# Substitutions in a nanobody against a Chryseobacterium-group sorting-domain protein

The target is a secretion system C-terminal sorting domain-containing protein from the Chryseobacterium group.

Target sequence: MAVSDVNKVSFKYYPNPVKDILTLSSSEKVNSISIYNVAGQLIKSNKDANTIDMSTLSTGIYLIKTNIGSEIQTFKVIKK

Starting nanobody: EVQLVESGGGLVQAGGSLRLSCVASGITDPLIFLAWYRQPPGNERDWVATIIDDYTFYADSVKGRFTVSRDNAKNTLYLQMNSLEPEDTATYYCWDLERNIWGQGTLVTVSS

Predicted starting complex, target first:
């Protein structure tokens, strides 16, 4: 099971592993979701949405940065 | 504010080994997403290795020769470099991917 780390603002993300769509769930507004590869390169981002489409990405581990409320949260997901 | 300081660089003969250290200070939360980059003279920074929790990832050019690890008690990231080649000559940087903070670098020169 992938590590779920909630540092400051409580939120959940699913599914993990993810095949197509990654969804964030929080009582605070999700302002953005950004996907980085393991080399730290930005792959994809969105604004004002709690989902992001990962269907075109290769299998592997990705770093997700998300702005929720006024906080930036970071976690890893496994893309299958 | 997190600060990263690399050390352990120097001059080494081809085929030799070095271990680089990156010491973090100013830590308020665990450092989970850490990487090594290098900048060869006159070139852009190239990715070397990343450690995320217990998972490690390597650029093809260093796989099997370099090992990234960390010691959480010392807040230190390591890069063990074996079988060094002249093309490994570069300034090596550690990078906190989460906070987008870079160290100032340590120079590694590999002579033939």
């Amino acid at each position: 099971m992938a590590v779920s780390d909630v540092n400051k603002v409580s939120f959940k993300y699913y599914p993990n592993p993810v095949k197509d769509i990654l969804t964030l769930s929080s009582s605070e507004k999700v302002n953005s979701i950004s996907i980085y590869n393991v080399a730290g390169q930005l792959i994809k981002s969105n604004k004002d949405a709690n989902t992001i489409d990962m269907s075109t990405l290769s299998t592997g581990i990705y770093l997700i940065k998300t702005n929720i409320g006024s906080e930036i949260q970071t976690f890893k997901v496994i893309k299958k | 504010e997190v600060q990263l300081v690399e050390s352990g660089g120097g001059l080494v003969q081809a085929g030799g080994s070095l271990r680089l250290s990156c010491v973090a200070s100013g830590i308020t939360d665990p450092l989970i997403f850490l990487a090594w980059y290098r900048q060869p003279p006159g070139n852009e920074r190239d990715w070397v290795a990343t450690i995320i929790d217990d998972y490690t990832f390597y650029a093809d050019s260093v796989k099997g020769r370099f090992t990234v690890s960390r010691d959480n008690a010392k807040n230190t990231l390591y890069l063990q470099m074996n079988s060094l080649e002249p093309e490994d000559t570069a300034t090596y940087y550690c990078w906190d991917l989460e906070r987008n903070i870079w160290g100032q670098g340590t120079l590694v020169t590999v002579s033939s």

Both the complexes and the binding outcomes described here were computed from models; nothing was measured.

## 1. L97F

The first trial replaced L97, in the binder's CDR3, with phenylalanine, and the variant ranked better than the starting design. L97 had rested on the target's L63, while its backbone hydrogen-bonded to K65. F97 kept both contacts and also reached the target's Y36, G40, K65 and T74. The likely reason is size: a larger aromatic ring can cover more of this surface than leucine can. L97F was carried into the baseline.

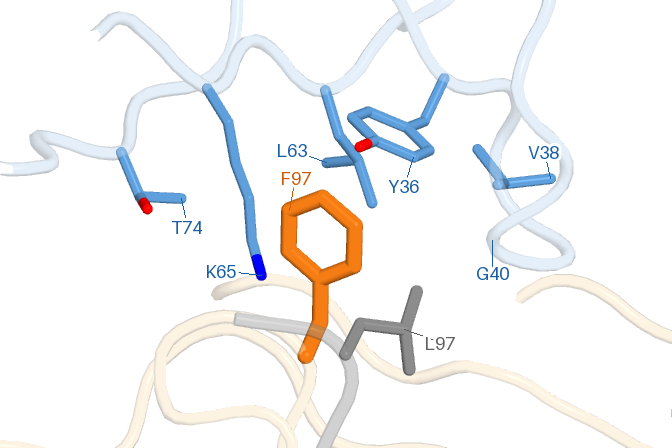
Close-up of L97F, with the old side chain in gray, the new one in orange and target residues Y36, V38, G40, L63, K65 and T74 in blue. Each close-up shows one of several predicted models, with close polar atoms joined by dashes; only those that persist from model to model count as bonds in the text.

## 2. F97P

At the same CDR3 position, F97P was expected to hurt binding badly. The baseline's F97 lay across the target's Y36, G40, L63, K65 and T74, with its backbone bonded to K65. With proline there, the model no longer settled on a trustworthy placement, so no new contacts can be read. Proline is smaller and has no aromatic ring, which probably left much of that surface uncovered. F97 stayed.

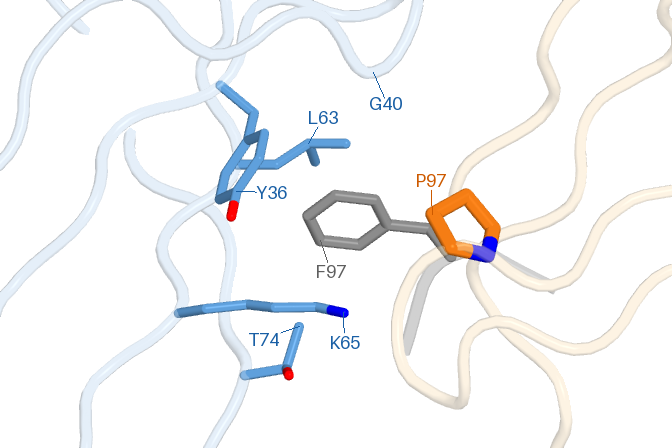
Close-up of F97P, laid onto the earlier design's pose, with target residues Y36, G40, L63, K65 and T74.

## 3. I52V

I52V, in CDR2, left the prediction about where it was. I52 had sat against the target's L63; V52 did the same and also touched K76. Both side chains are branched and hydrophobic, differing by a single carbon, which may be why the exchange mattered so little. The baseline kept I52.

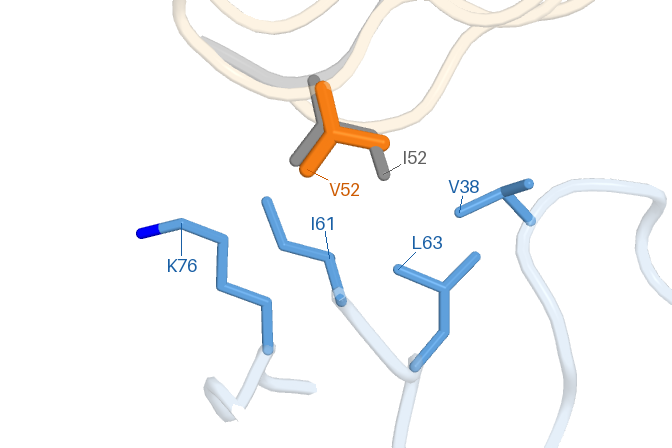
Close-up of I52V, with target residues V38, I61, L63 and K76.

## 4. F57H

Histidine in place of F57, also in CDR2, made a far poorer predicted binder. F57 had packed against two hydrophobic target residues, V38 and I61. H57 held on to V38 but lost I61. Histidine is more polar than phenylalanine, so it was probably a weaker partner for this greasy patch. F57 remained in the baseline.

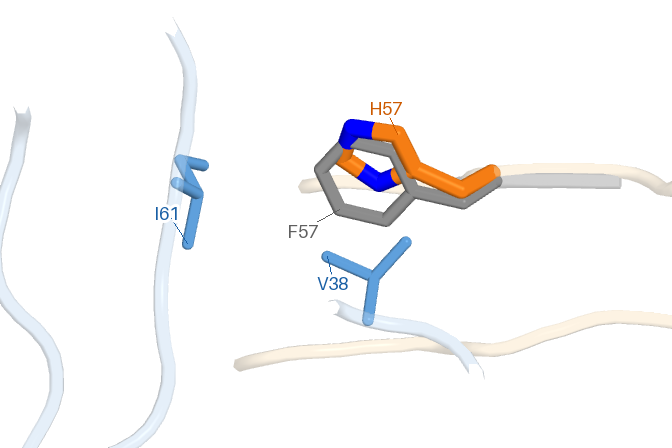
Close-up of F57H, with target residues V38 and I61.

## 5. I32Q, F33I and I52V

This trial combined two CDR1 substitutions, I32Q and F33I, with I52V in CDR2, and the predicted effect was close to nil. Neither I32 nor Q32 held a lasting contact with the target. F33 had covered the target's L63, T74 and F75, whereas I33 kept only L63. V52 again touched L63 and K76. The narrower reach of I33 brought no visible penalty in this combination, though a small loss and a small gain could have canceled out. None of the three was adopted.

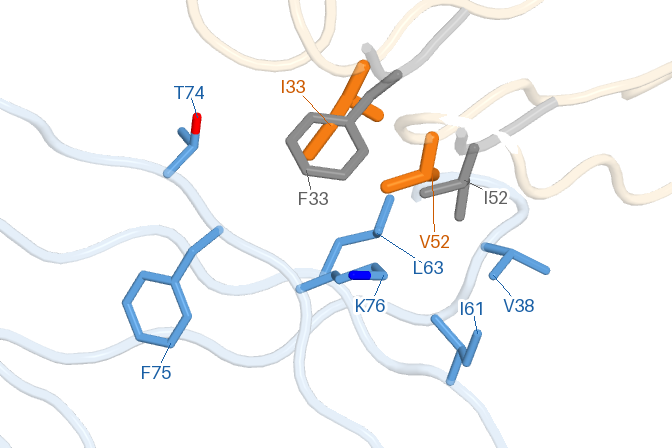
Close-up of F33I and I52V, with target residues V38, I61, L63, T74, F75 and K76.

## 6. D29E

D29E, in CDR1, ranked level with the baseline. Neither the aspartate nor the glutamate made a steady contact with the target. The substitution kept the negative charge and added one carbon, so little change would be expected at a position that takes no clear part in the interface. D29 was retained.

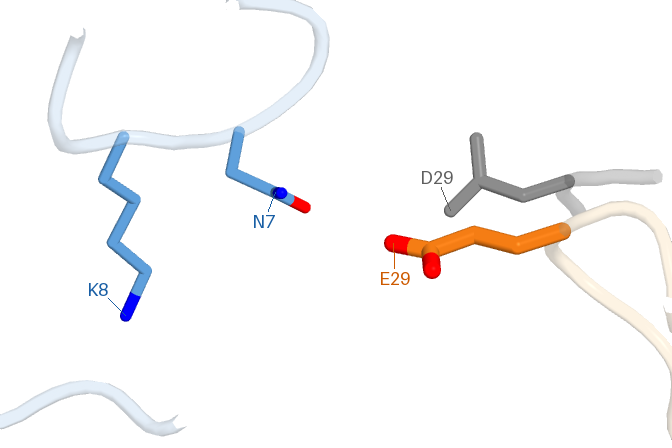
Close-up of D29E, with target residues N7 and K8.

## 7. F33M, I52N and F57Y

With F33M in CDR1 and I52N and F57Y in CDR2, the design ranked far worse. In the baseline, F33 covered the target's L63, T74 and F75, I52 met L63, and F57 lay on V38 and I61. The triple variant gave no dependable pose, so what replaced those contacts is unknown. Asparagine and tyrosine both bring polar groups to a largely hydrophobic area, a plausible source of trouble, but the trial cannot say which substitution did the damage. All three were dropped.

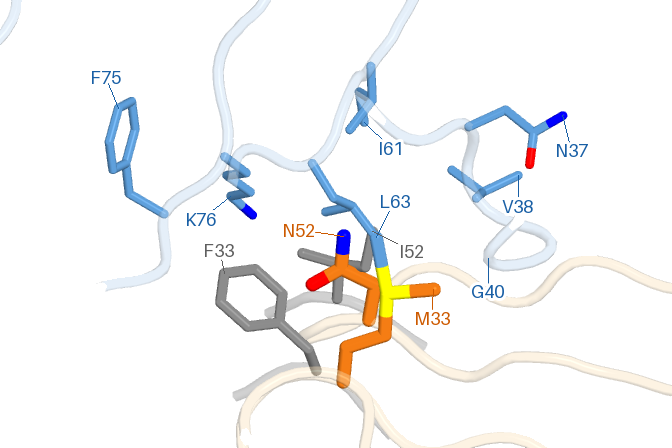
Close-up of F33M and I52N, with target residues N37, V38, G40, I61, L63, F75 and K76.

## 8. T50Y

Changing T50 in CDR2 to tyrosine was expected to reduce affinity sharply. The threonine's side chain had hydrogen-bonded to the backbone of the target's V38 and also rested against that residue. Once tyrosine was in place, the binder could not be positioned with confidence. Tyrosine is much larger than threonine, and the space beside V38 may not admit it. T50 stayed in the baseline.

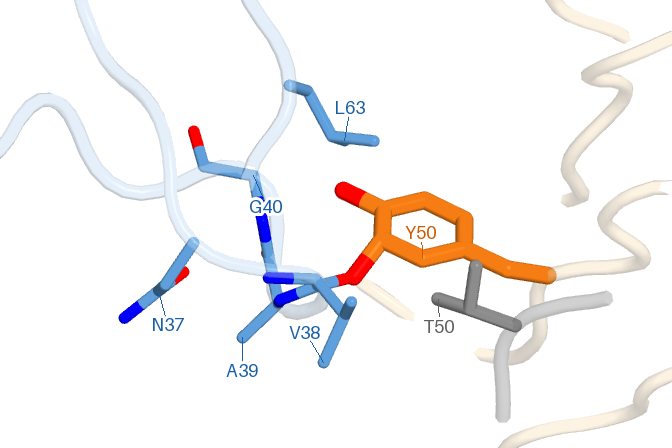
Close-up of T50Y, with target residues N37, V38, A39, G40 and L63.

## 9. E98L

E98L, in CDR3, was a poorer predicted binder. The contacts do not account for this, since glutamate and leucine both lay against the target's T74. What changed was the chemistry: a charged side chain became a hydrophobic one, which may suit the polar threonine less well. The baseline kept E98.

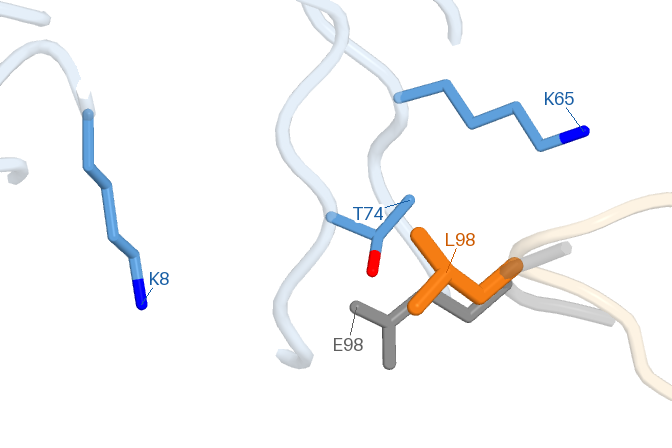
Close-up of E98L, with target residues K8, K65 and T74.

## 10. I32Q, I52V and E98K

I32Q in CDR1, I52V in CDR2 and E98K in CDR3 were made together, and the combination ranked better than the baseline. I32 had made no steady contact, but Q32 now packed against the target's T74 and hydrogen-bonded to both its side chain and its backbone. V52 added K76 to the L63 contact, and K98 touched I72 as well as T74. Elsewhere, D53 gained packing on K76, and F97 gained packing on I64.

Because I52V alone had been neutral, the benefit more likely came from Q32, K98 or the pair, but no variant separated them. All three substitutions entered the baseline.

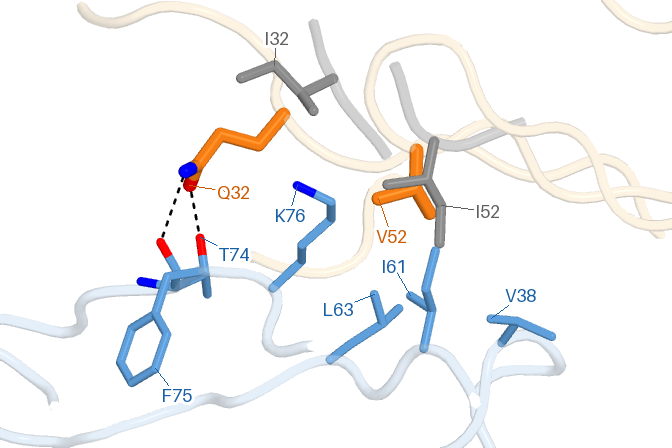
Close-up of I52V and I32Q, with target residues V38, I61, L63, T74, F75 and K76.

## 11. D29E

D29E was tried on the updated baseline, and the prediction barely moved. As before, neither side chain had a steady target contact. Swapping one acidic residue for another away from the interface gave the model little to respond to. D29 was kept.

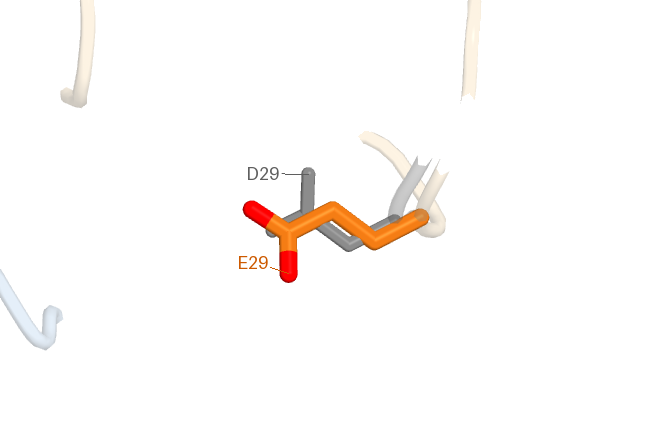
Close-up of D29E, with no target residue close enough to be drawn.

## 12. Q32R

Arginine in place of Q32, in CDR1, was expected to enhance affinity. Q32 had bonded to the target's T74; R32 instead hydrogen-bonded through its side chain to the backbone of I72 and packed on that residue. The pose shifted too. F33 left L63, F75 and K76 but gained K65, V52 gained T74, and D53 formed a hydrogen bond with T74. Arginine's longer side chain probably made the contact with I72 possible. Q32R joined the baseline.

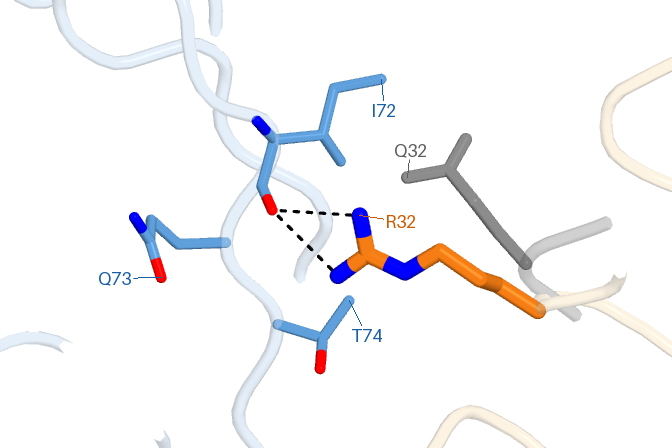
Close-up of Q32R, with the old binder laid onto the new pose and target residues I72, Q73 and T74.

## 13. R32Q, F33I and F57L

R32Q and F33I in CDR1, combined with F57L in CDR2, ranked worse than the baseline. Q32 gave up the target's I72 for a hydrogen bond to T74. I33 met only L63, where F33 had covered K65, I72 and T74. L57 kept V38 but lost I61, L63 and K76. The pose shifted, and D53 traded its hydrogen bond with T74 for a salt bridge with K76, which evidently did not make up the difference. Leucine's smaller, non-aromatic side chain may have covered too little, but the three effects cannot be separated. The baseline was unchanged.

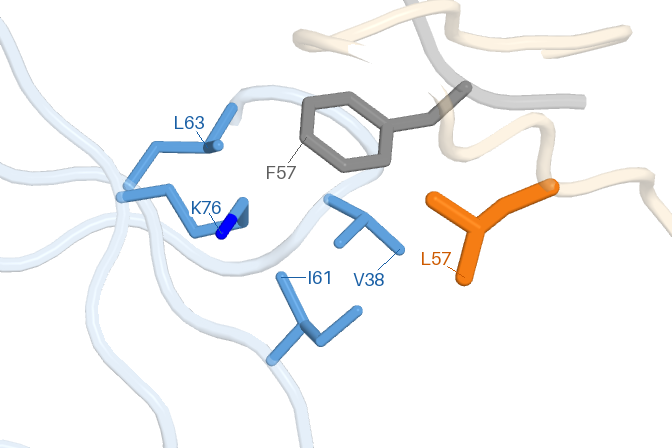
Close-up of F57L, with target residues V38, I61, L63 and K76.

## 14. T50W

T50W, in CDR2, had a strongly negative predicted effect. On local contacts alone this is surprising: W50 preserved the side-chain hydrogen bond to the backbone of the target's V38 and added packing on V38 and L63. But the pose moved. R32 lost its hold on I72, bonding to the backbone of T74 instead, and F33 gave up K65 for F75. Tryptophan's bulk may have pushed the binder out of its better position. T50 was retained.

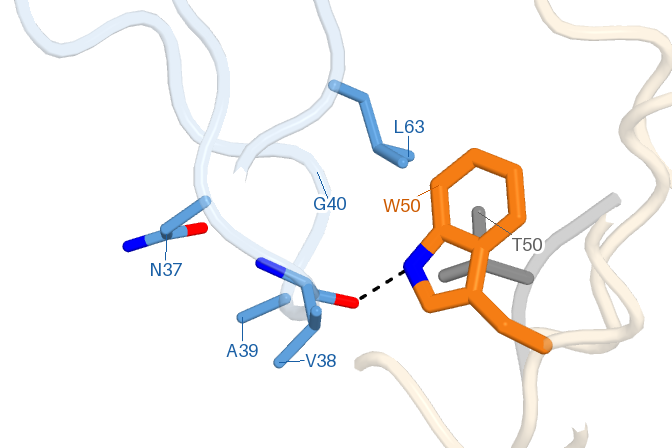
Close-up of T50W, with target residues N37, V38, A39, G40 and L63.

## 15. F97R

Arginine at position 97, in CDR3, ranked far worse. Both F97 and R97 lay against the target's Y36 and G40, so the direct contacts looked alike. Elsewhere, R32 lost I72, while F33 exchanged K65 for G40 and L63. A flexible, positively charged chain is probably a poor replacement for an aromatic ring at this spot. F97 stayed in place.

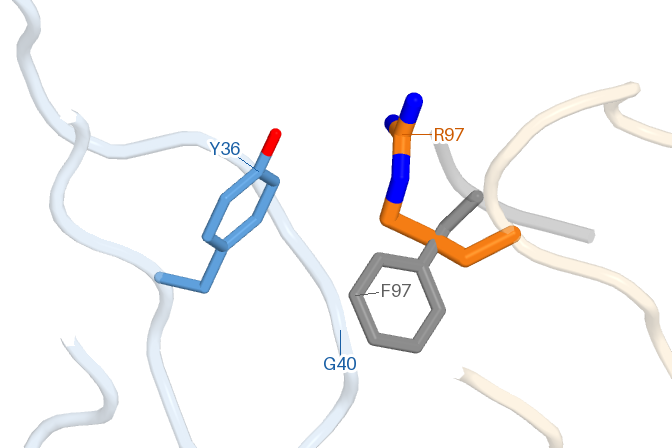
Close-up of F97R, with target residues Y36 and G40.

## 16. D53T

D53T, in CDR2, was expected to hurt. D53 had hydrogen-bonded to the target's T74; T53 came only marginally within reach of it. F33 also lost its contact with T74, and Y55 its contact with L63. Threonine is shorter than aspartate's reach here seemed to require and carries no charge, which may explain the weaker engagement. D53 was kept.

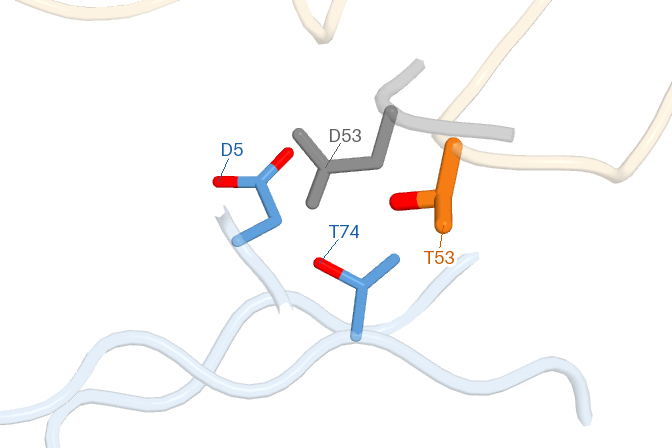
Close-up of D53T, with target residues D5 and T74.

## 17. R32Q, F33I and F97L

R32Q and F33I in CDR1, together with F97L in CDR3, made a poorer predicted binder. Q32 bonded to the target's T74 rather than the backbone of I72, and I33 touched only L63. L97 actually met more residues than F97 had, namely Y36, L63, K65 and T74, and its backbone bonded to K65. D53 also regained a salt bridge with K76 as the pose shifted. These gains did not rescue the ranking. Losing arginine's contact with I72 is one plausible cause, though the trial does not isolate it. None of the three was carried forward.

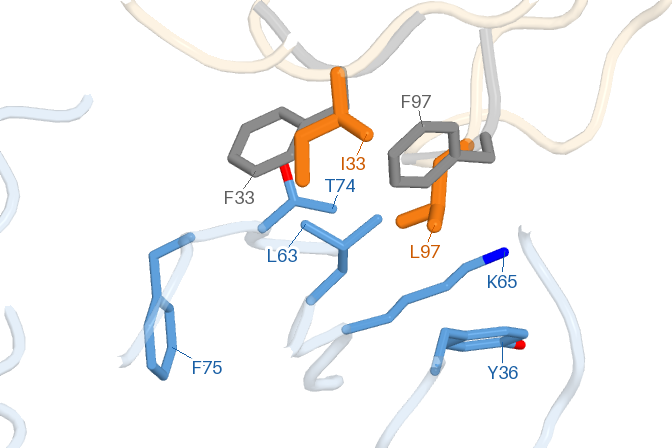
Close-up of F97L and F33I, with the old binder laid onto the new pose and target residues Y36, L63, K65, T74 and F75.

## 18. F57V, W95T and F97W

F57V in CDR2 and W95T and F97W in CDR3 together ranked far worse. V57 kept only V38 of the four target residues F57 had touched. T95 lost W95's contact with G40. W97 gained L63, K65 and T74, and R32 left I72 to form a salt bridge with the target's D5. Two large aromatic side chains had become small ones, so lost hydrophobic cover is a reasonable suspicion, but the blame cannot be divided. The baseline stood.

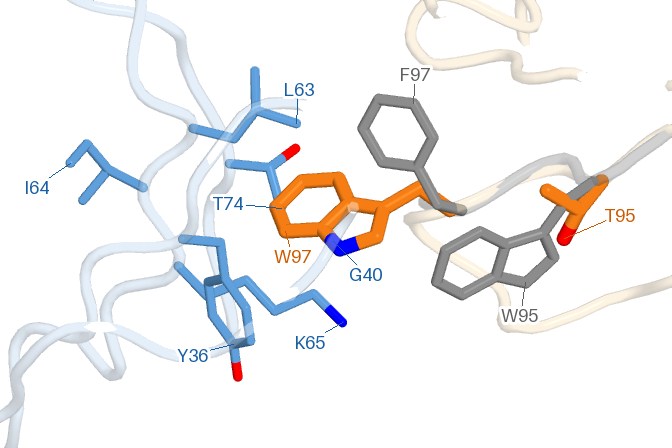
Close-up of F97W and W95T, with the old binder laid onto the new pose and target residues Y36, G40, L63, I64, K65 and T74.

## 19. R32Y

Tyrosine in place of R32, in CDR1, was predicted to weaken binding greatly. R32 had bonded to the backbone of the target's I72 and packed on it; Y32 found no steady partner. The pose shifted, costing F33 its contact with K65 and D53 its hydrogen bond with T74. Tyrosine lacks arginine's long, charged chain, which probably put I72 out of reach. R32 stayed.

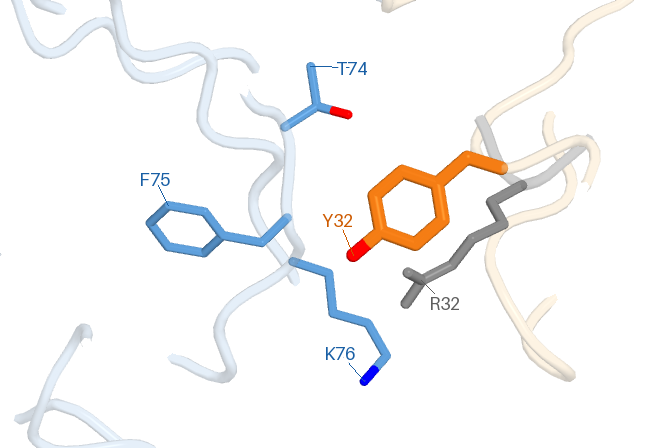
Close-up of R32Y, with the old binder laid onto the new pose and target residues T74, F75 and K76.

## The overall best design

The best design was the baseline set in trial 12. It differs from the starting nanobody by I32R, I52V, L97F and E98K, and is predicted to bind far better.

Final nanobody: EVQLVESGGGLVQAGGSLRLSCVASGITDPLRFLAWYRQPPGNERDWVATIVDDYTFYADSVKGRFTVSRDNAKNTLYLQMNSLEPEDTATYYCWDFKRNIWGQGTLVTVSS

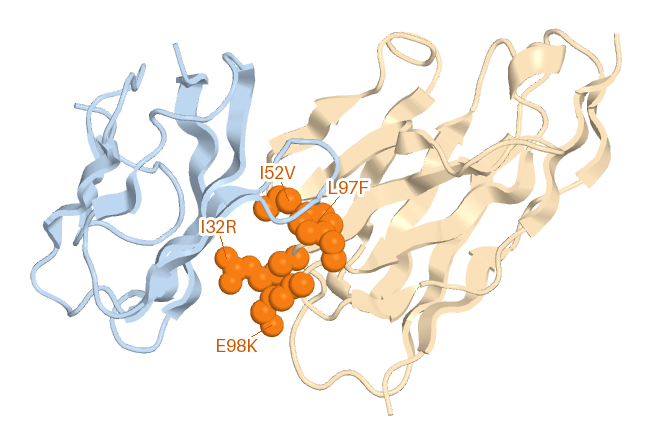
The whole final complex, with the target in pale blue, the binder in pale orange and the side chains that differ from the start as orange spheres.

## What this target wants from a binder

The predictions favor a binder that covers the target's hydrophobic residues and reaches nearby backbone and polar groups. At position 57, phenylalanine suits V38, I61 and L63. Histidine alone was much worse, and tyrosine, leucine and valine appeared only in combinations that lost ground. Position 97 also favors phenylalanine, near Y36 and G40. It beat leucine in the original design, while proline and arginine were strongly disfavored; tryptophan was seen only in a failed combination.

Position 50 calls for a small side chain that can hydrogen-bond to the backbone of V38, and the bulk of tyrosine or tryptophan should be avoided. Position 32 favors a long, positively charged arginine that reaches the backbone of I72, ahead of glutamine and well ahead of tyrosine. Position 53 favors aspartate, which can engage T74 or K76, over threonine.

Other preferences are less certain. Lysine at 98 arrived in a successful combination, whereas leucine there was unfavorable on its own. Position 52 accepts isoleucine or valine. Phenylalanine at 33 and tryptophan at 95 are sensible to keep, but their replacements were never tested alone. Position 29 hardly matters between aspartate and glutamate. The framework residues Y37 and W47, which contact A39 and V38, were never varied, so their importance remains an assumption.